Scientist: The target is the bacterial intracellular sulfur oxidation protein DsrH.

Target sequence: MLHTINKSSFERNSLKSCLNTIDDTSVVLLIEDGVISAAKNTNAPMIADLAAQGRVYALQGDVEARGISSKLADNIKLVDYAGFVDLVVEHGTAVSWV

Starting minibinder sequence: SGYPKRIVEFALITLSALDMFIRHIRNSVLRYGDTLSKEKLREFLEMMRAVMELAGKEPEKFREQLEIANEVIEILKRKLAQ

Predicted complex (target, then binder):
């Protein structure tokens, strides 16, 4: 299952709620303001174990637009728009956390 | 170029991929469309026009997606006219 997070932890508890419900086969894609949670010195410890498993992605364009490319936590996988679509198609089932 | 259209062709594999892609573009345009370069705005416009062309072949199946894409096209046209 693919979980997408589009709000920062400053605005929503969506990432925390997602992590409490996620199963072992699921991955997380951070998009829009959700990429802020992958910056060091924010909520990066929250996702560190999942990222170490290669299960956390962030949309490159949103990371660049927010100026956090140099601040990204370890093990975050960047994807472009083609990678975004590929994740949605490959996982077959997607949940958007708003 | 054909890159924006090829992304849309891939997204059409599933309704959920197309829906999430269109809604992501809508959110991006609404949140920071006034600060995006005209080149980026034209790229988004090309993507949304590809949605209308390709998903428009099955209008009952993609009714909601076509409505959203048309809304985004109108917003982009206004921003590009500035």
């Amino acid at each position: 299952m693919l979980h997408t997070i589009n709000k920062s932890s400053f605005e929503r508890n969506s990432l925390k709620s997602c992590l409490n419900t996620i199963d072992d086969t699921s991955v997380v894609l951070l998009i829009e303001d959700g990429v802020i949670s992958a910056a060091k010195n924010t909520n990066a410890p929250m996702i560190a174990d999942l990222a170490a498993q290669g299960r956390v992605y962030a949309l490159q364009g949103d990371v660049e637009a927010r100026g956090i490319s140099s601040k990204l936590a370890d093990n975050i996988k960047l994807v472009d728009y083609a990678g975004f679509v590929d994740l949605v198609v490959e996982h077959g089932t997607a949940v958007s956390w708003v | 170029s054909g890159y924006p259209k090829r992304i849309v062709e891939f997204a059409l594999i599933t309704l959920s991929a197309l829906d999430m892609f269109i809604r992501h573009i809508r959110n991006s345009v609404l949140r920071y469309g006034d600060t995006l370069s005209k080149e980026k705005l034209r790229e988004f416009l090309e993507m949304m026009r590809a949605v209308m062309e390709l998903a428009g072949k099955e209008p009952e199946k993609f009714r909601e997606q076509l409505e959203i894409a048309n809304e985004v096209i109108e917003i982009l046209k206004r921003k590009l006219a500035q």

Colleague: All the complexes are computed models, so the binding outcomes drawn from them are predictions rather than measurements.

Scientist: What happens with p.Phe21Met and p.Ile25Tyr together, in the binder's second helix?

Colleague: This variant is predicted to bind worse than the start. Both original side chains rest against the target's Tyr81, and the pair of swaps may spoil that hydrophobic fit. The variant has no reliable modeled placement, and neither swap can be blamed alone.

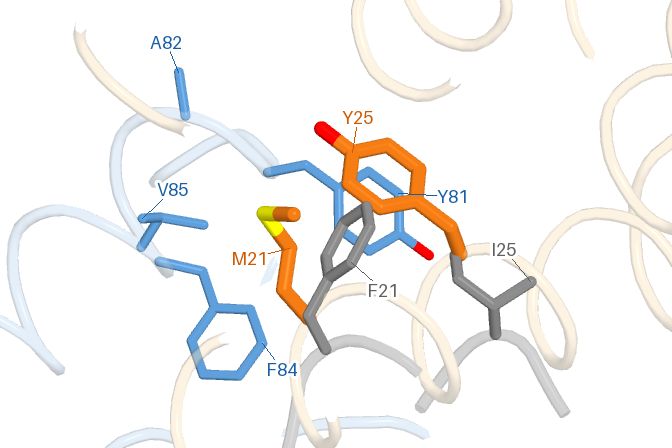
The p.Phe21Met and p.Ile25Tyr swaps, with old side chains in gray, new ones in orange and target residues, including Tyr81 and Phe84, in blue. Here and below, any dashes link polar atoms that lie close in one sampled model; the description keeps to bonds found in a majority of the models.

Scientist: And p.His24Glu, on the same helix?

Colleague: By the model, it is less likely to bind. The binder's His24 nestles among the target's Glu32, Leu59, Tyr81 and Phe84 and hydrogen bonds to Glu32. Where the glutamate would sit is uncertain, but a negative charge probably suits this partly oily, partly acidic pocket poorly.

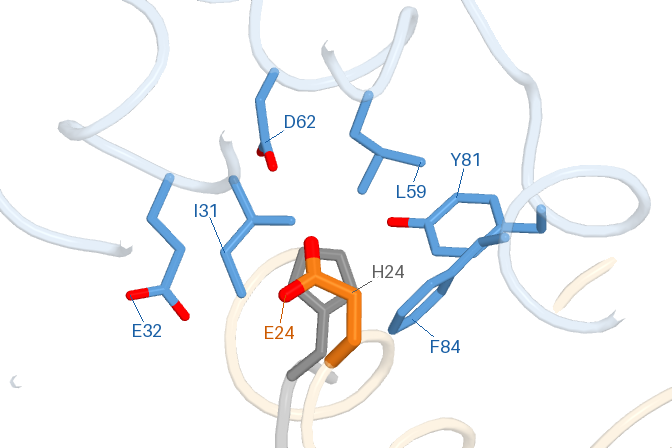
The p.His24Glu swap among target Glu32, Leu59, Asp62, Tyr81 and Phe84.

Scientist: What about p.Asn27Tyr, a turn further along?

Colleague: Predicted binding is about the same, so the start remains the current lead. The tyrosine still touches the target's Glu32 but trades the asparagine's hydrogen bond to it for one to target Arg66. The binder's Tyr3 and Tyr32 also reach target Ala82 and Ala65, respectively, with no net benefit.

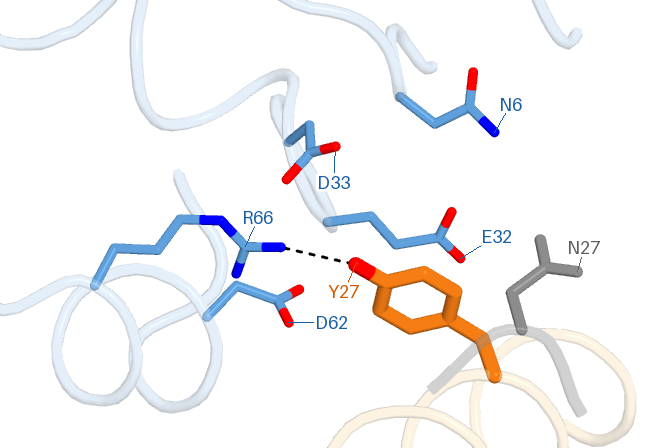
The p.Asn27Tyr swap with target Glu32 and Arg66.

Scientist: Suppose p.Ile13Val, in the first helix, is paired with p.Phe21Tyr?

Colleague: The pair is predicted to bind worse. In the start, binder Ile13 leans on target Val89, and binder Phe21 on target Tyr81. Shortening one and adding a hydroxyl to the other could each disturb nonpolar packing, though there is no dependable complex to inspect.

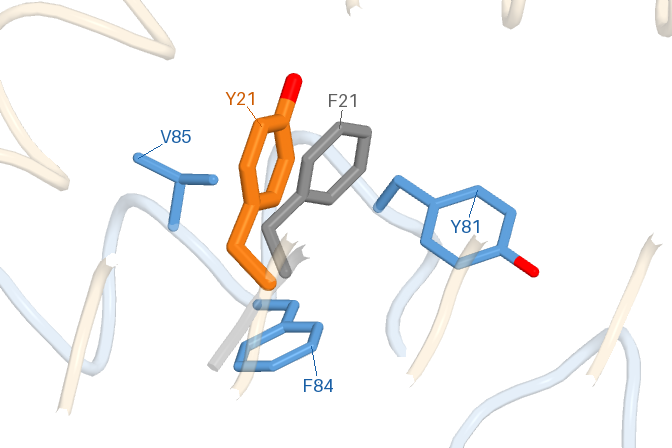
The p.Phe21Tyr swap beside target Tyr81, Phe84 and Val85.

Scientist: How does p.Arg31Lys fare, late in the second helix?

Colleague: It leaves the prediction essentially unchanged and is not kept. Lysine makes the same salt bridge to the target's Asp33 as arginine, so either positive group appears to serve.

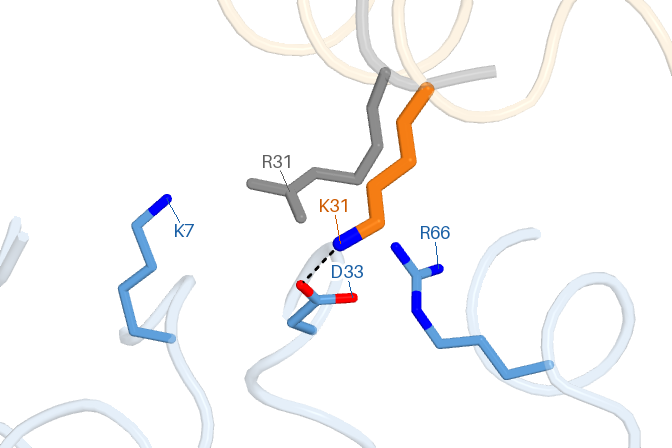
The p.Arg31Lys swap with target Lys7, Asp33 and Arg66.

Scientist: Back at binder position 27, what does p.Asn27His do?

Colleague: Binding becomes less likely, by the model. The asparagine's hydrogen bond to target Glu32 may be hard to reproduce with a rigid histidine ring, but the variant's placement is too uncertain to confirm that.

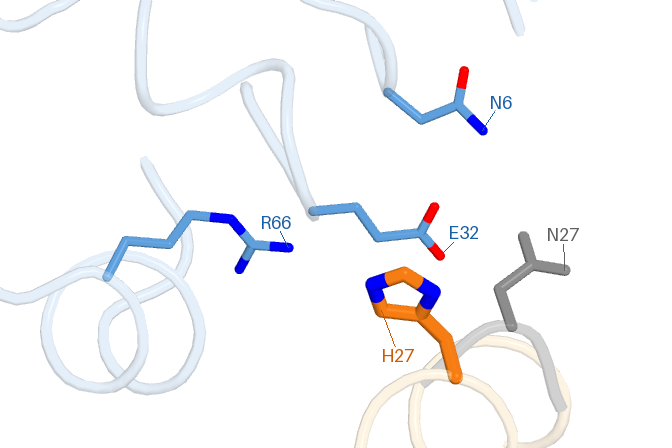
The p.Asn27His swap near target Asn6, Glu32 and Arg66.

Scientist: And p.Phe10Tyr, in the first helix, combined with p.His24Met?

Colleague: That variant is predicted to bind worse, and its contacts cannot be read reliably. The binder's Phe10 lies against target Val85 and Asp86, and tyrosine adds a hydroxyl there. Methionine lacks the histidine's ability to donate a hydrogen bond to target Glu32. Either swap could be responsible.

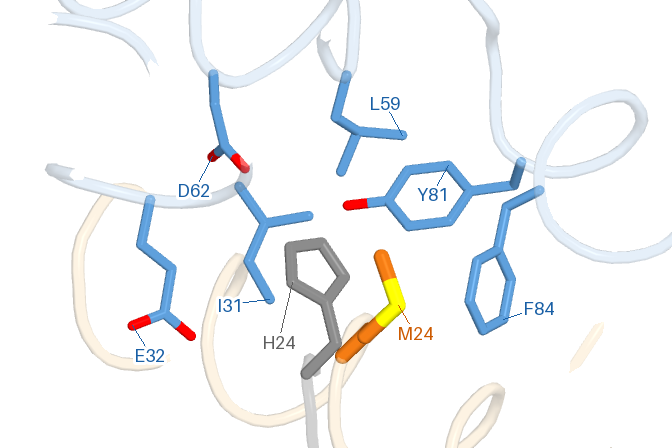
The p.His24Met swap among target Glu32, Leu59, Tyr81 and Phe84.

Scientist: What comes of p.Asn27Leu?

Colleague: The model makes it less likely to bind and gives no clear placement. Leucine is close to asparagine in size but cannot hydrogen bond to target Glu32. Taken with tyrosine and histidine, this suggests the position needs a polar group that can actually reach a partner.

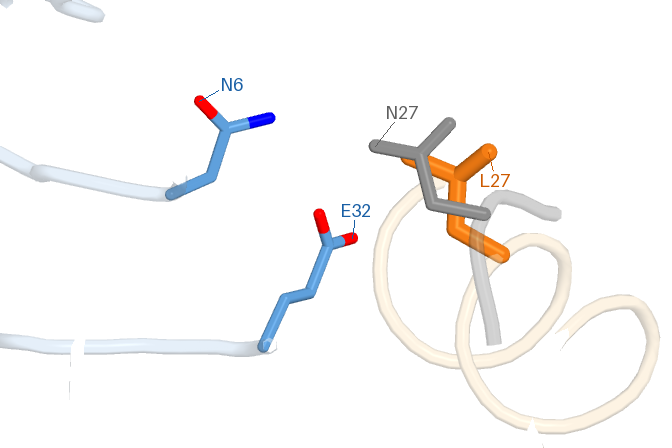
The p.Asn27Leu swap beside target Asn6 and Glu32.

Scientist: How about p.Ser16Tyr with p.His24Ile, both in the second helix?

Colleague: Worse binding is predicted, so the start is still the current lead. The binder's Ser16 only grazes target Val88. Tyrosine adds bulk there, while isoleucine removes the histidine's polar ring from its pocket. Their effects cannot be separated, and the new contacts are uncertain.

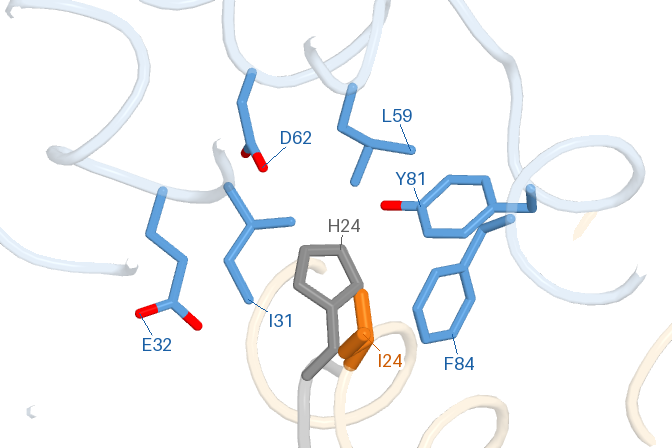
The p.His24Ile swap with target Ile31, Glu32, Leu59 and Tyr81.

Scientist: What does p.Phe10Arg do on its own?

Colleague: It is predicted to bind far better and becomes the current lead. Where phenylalanine simply lies against the target's Val85 and Asp86, arginine forms a salt bridge with Asp86. Giving that carboxylate a positive partner in place of an oily ring plausibly explains the gain. The binder's Phe21 also picks up contact with target Phe84.

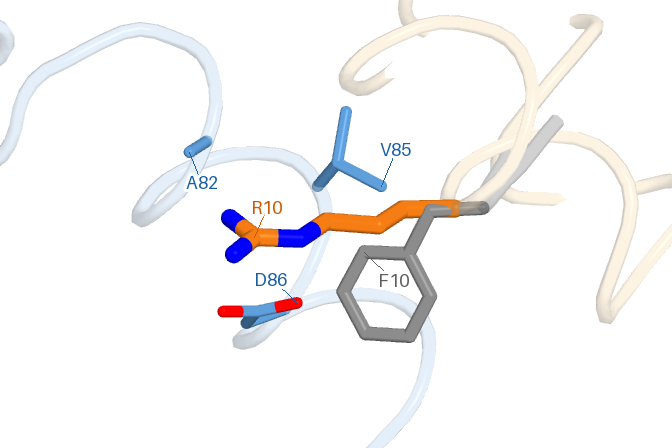
The p.Phe10Arg swap with target Ala82, Val85 and Asp86.

Scientist: With that arginine carried forward, what about p.Ile13Glu?

Colleague: Predicted binding holds level, so isoleucine stays. Glutamate gives up most of the contact with target Val89, while the binder's Arg10 settles against target Val85 and Val89 and adds a salt bridge to Glu90. The loss and gains may cancel.

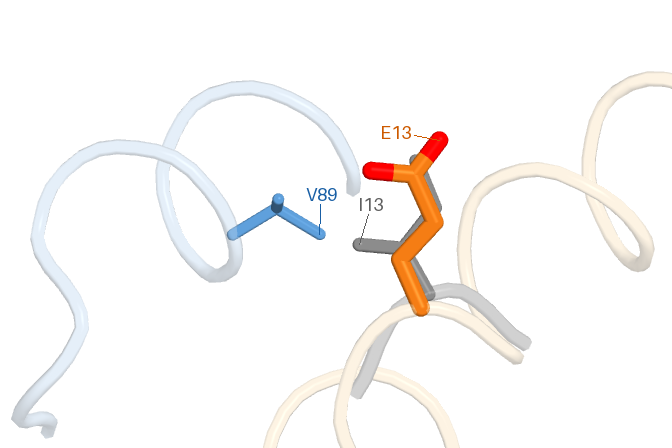
The p.Ile13Glu swap next to target Val89.

Scientist: And p.Phe21Ile?

Colleague: This one is less likely to bind than the current lead, by the model. Isoleucine touches the same target residues, Tyr81, Phe84 and Val85, but binder Ile13 loses contact with target Val89. New contacts from binder Met20 to target Phe84 and binder His24 to target Tyr81 apparently do not compensate. A flat ring may fit this aromatic patch better than a branched chain.

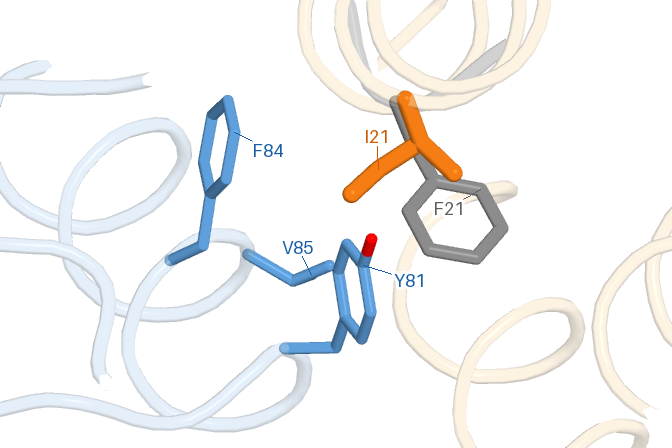
The p.Phe21Ile swap against target Tyr81, Phe84 and Val85.

Scientist: What if p.Ser16Gln and p.Ser28His go into the second helix together?

Colleague: The variant is predicted to bind better, and both swaps join the current lead. Each serine hardly reaches the target. Binder Gln16 now lies against target Ala94 and hydrogen bonds to its backbone, while binder His28 meets target Gly61 and Asp62, hydrogen bonding to the latter. Nearby contacts shift too, with binder His24 gaining target Ile31 but losing its hydrogen bond to Glu32. Longer polar side chains seem to span gaps here, although neither swap can take the credit alone.

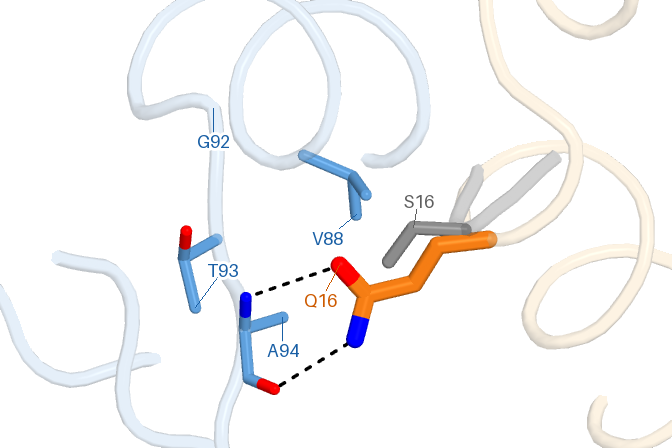
The p.Ser16Gln swap with target Val88, Thr93 and Ala94.

Scientist: What does reversing a charge with p.Arg31Glu do?

Colleague: It makes no appreciable difference to the prediction, and arginine is retained. Arginine pairs with the target's Asp33 but sits near its positive Arg66. Glutamate pairs with Arg66 but sits near Asp33, so each has one attraction and one repulsion.

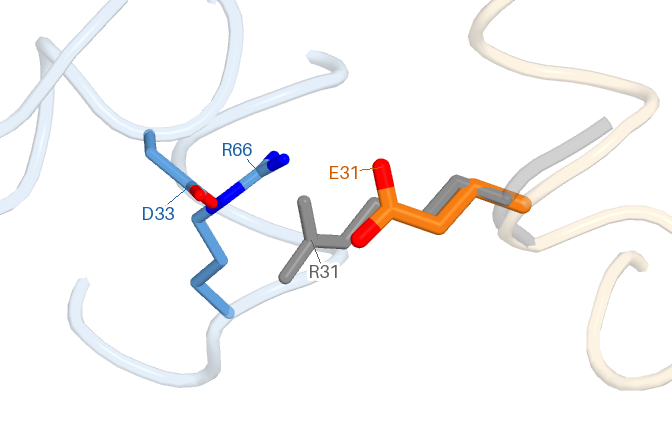
The p.Arg31Glu swap with target Asp33 and Arg66.

Scientist: How does p.Arg10Trp compare with the current lead?

Colleague: It is predicted to bind far worse. Tryptophan covers target Val85 and Asp86 and even hydrogen bonds to Asp86, but the salt bridge is gone, as is the hydrogen bond from binder His24 to target Tyr81. As with phenylalanine, a neutral ring seems a poor substitute for positive charge.

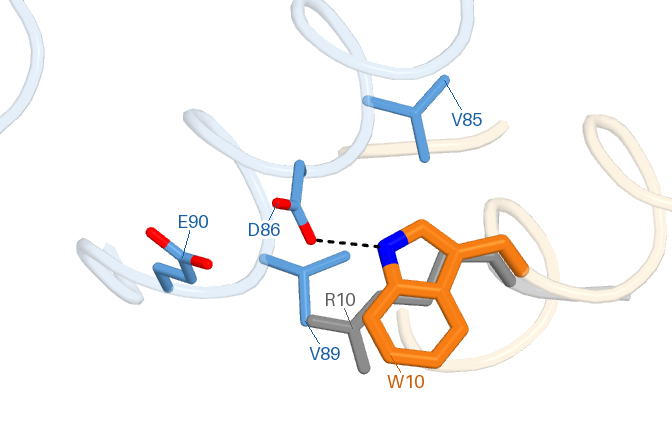
The p.Arg10Trp swap near target Val85, Asp86, Val89 and Glu90.

Scientist: And p.Ala17Leu, early in the second helix?

Colleague: By the model, that makes binding less likely. Leucine touches target Val88 just as alanine does, but the binder's Arg10 and Ala11 come off target Val85, and its Gln16 no longer rests on target Ala94. The larger side chain may prop the surfaces apart.

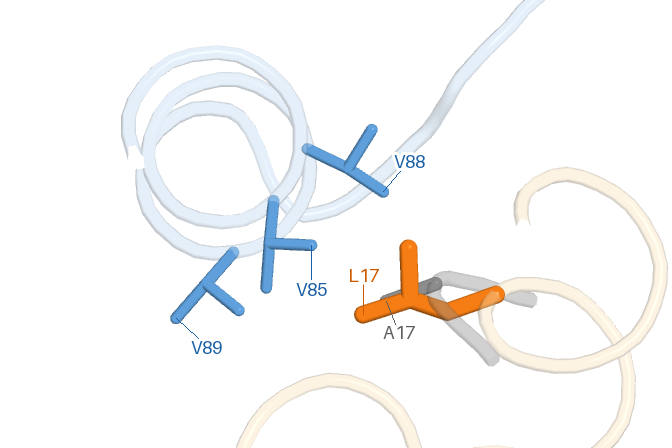
The p.Ala17Leu swap beside target Val85, Val88 and Val89.

Scientist: What happens with p.His24Lys?

Colleague: The two are predicted to bind about equally, so histidine stays. Lysine keeps the contacts with target Ile31, Glu32, Leu59, Tyr81 and Phe84. It replaces the histidine's present hydrogen bonds to target Asp62 and Tyr81 with a salt bridge to Asp62. Its hydrocarbon stem and positive tip appear to satisfy both sides of the pocket.

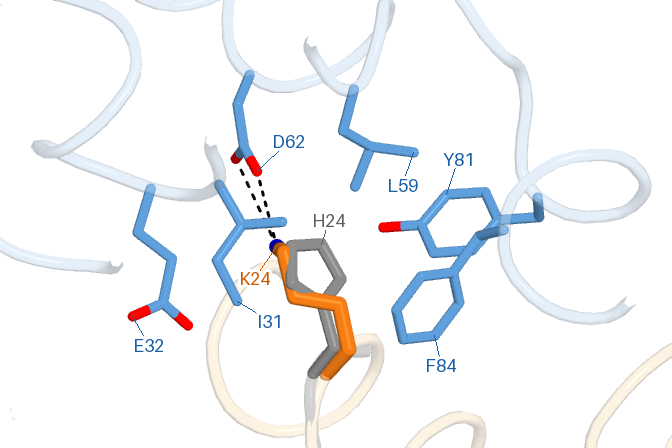
The p.His24Lys swap among target Glu32, Leu59, Asp62, Tyr81 and Phe84.

Scientist: What about p.Ala17Trp?

Colleague: Far worse binding is predicted. Tryptophan reaches beyond target Val88 to Phe84, Val85 and Ala94, and some contacts appear elsewhere. However, binder Gln16 loses both its packing and its hydrogen bond at target Ala94, and binder Met20 leaves target Val88. As with leucine, bulk here seems to displace useful neighbors.

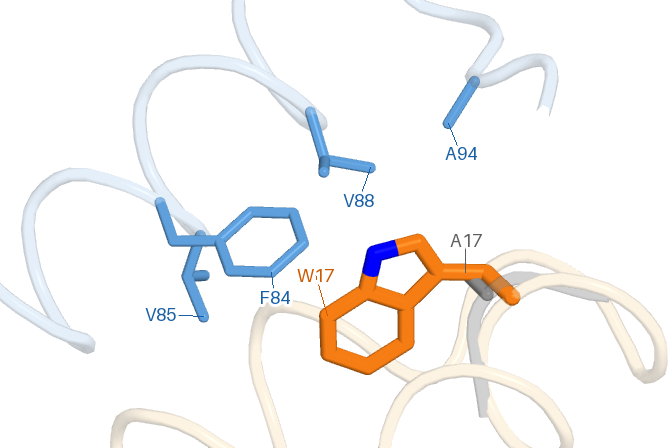
The p.Ala17Trp swap with target Phe84, Val85, Val88 and Ala94, the old binder overlaid on the new pose.

Scientist: And p.Thr14Asn, in the loop between the first two helices?

Colleague: It is predicted to bind better and becomes the current lead. Threonine has no consistent contact with the target, whereas asparagine hydrogen bonds to the backbone of target Gly92. Its amide probably reaches where the shorter hydroxyl cannot.

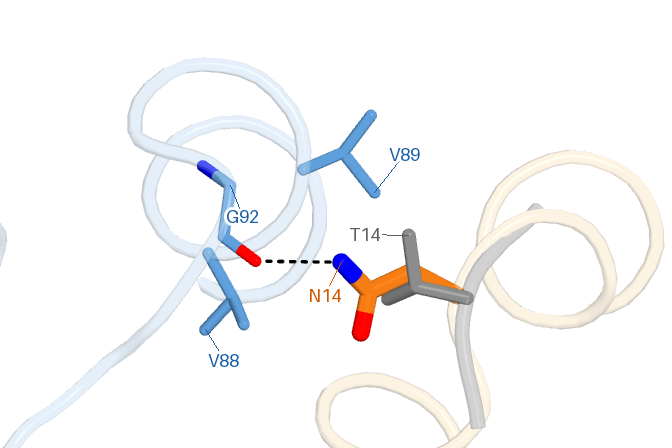
The p.Thr14Asn swap near target Val88, Val89 and Gly92.

Scientist: Which design comes out best overall?

Colleague: The one carrying p.Phe10Arg, p.Thr14Asn, p.Ser16Gln and p.Ser28His. It is predicted to bind far better than the start, and its interface is modeled with confidence.

Final sequence: SGYPKRIVERALINLQALDMFIRHIRNHVLRYGDTLSKEKLREFLEMMRAVMELAGKEPEKFREQLEIANEVIEILKRKLAQ

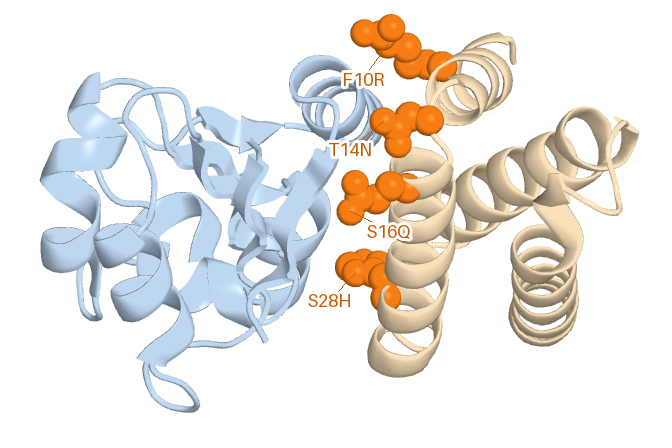
The whole final complex, with the target in pale blue, the binder in pale orange and side chains that differ from the start as orange spheres.

Scientist: So what does this target want from a binder?

Colleague: The predictions favor a hydrophobic center over the target's Tyr81, Phe84, Val85, Val88 and Val89, supplied by the binder's Ala11, Ile13, Ala17, Met20, Phe21, Ile25 and Phe44. Within it, they prefer a small residue at binder position 17 and phenylalanine at 21. Position 24 suits histidine or lysine, which can fill the pocket while bonding to an acidic residue.

Around that center, they favor well-matched polar partners, above all arginine at binder position 10 facing target Asp86. Amides at binder positions 14 and 16 reach the target backbone at Gly92 and Ala94, and histidine at 28 reaches target Asp62, although 16 and 28 are supported only as a pair. Binder position 27 accepts asparagine or tyrosine, 31 takes either charge, and 13 tolerates glutamate.

The predictions argue against neutral aromatic rings at binder position 10, bulk at 17, glutamate at 24, and leucine or histidine at 27. Purely hydrophobic residues at 24 also look unfavorable, though they appear only alongside other swaps.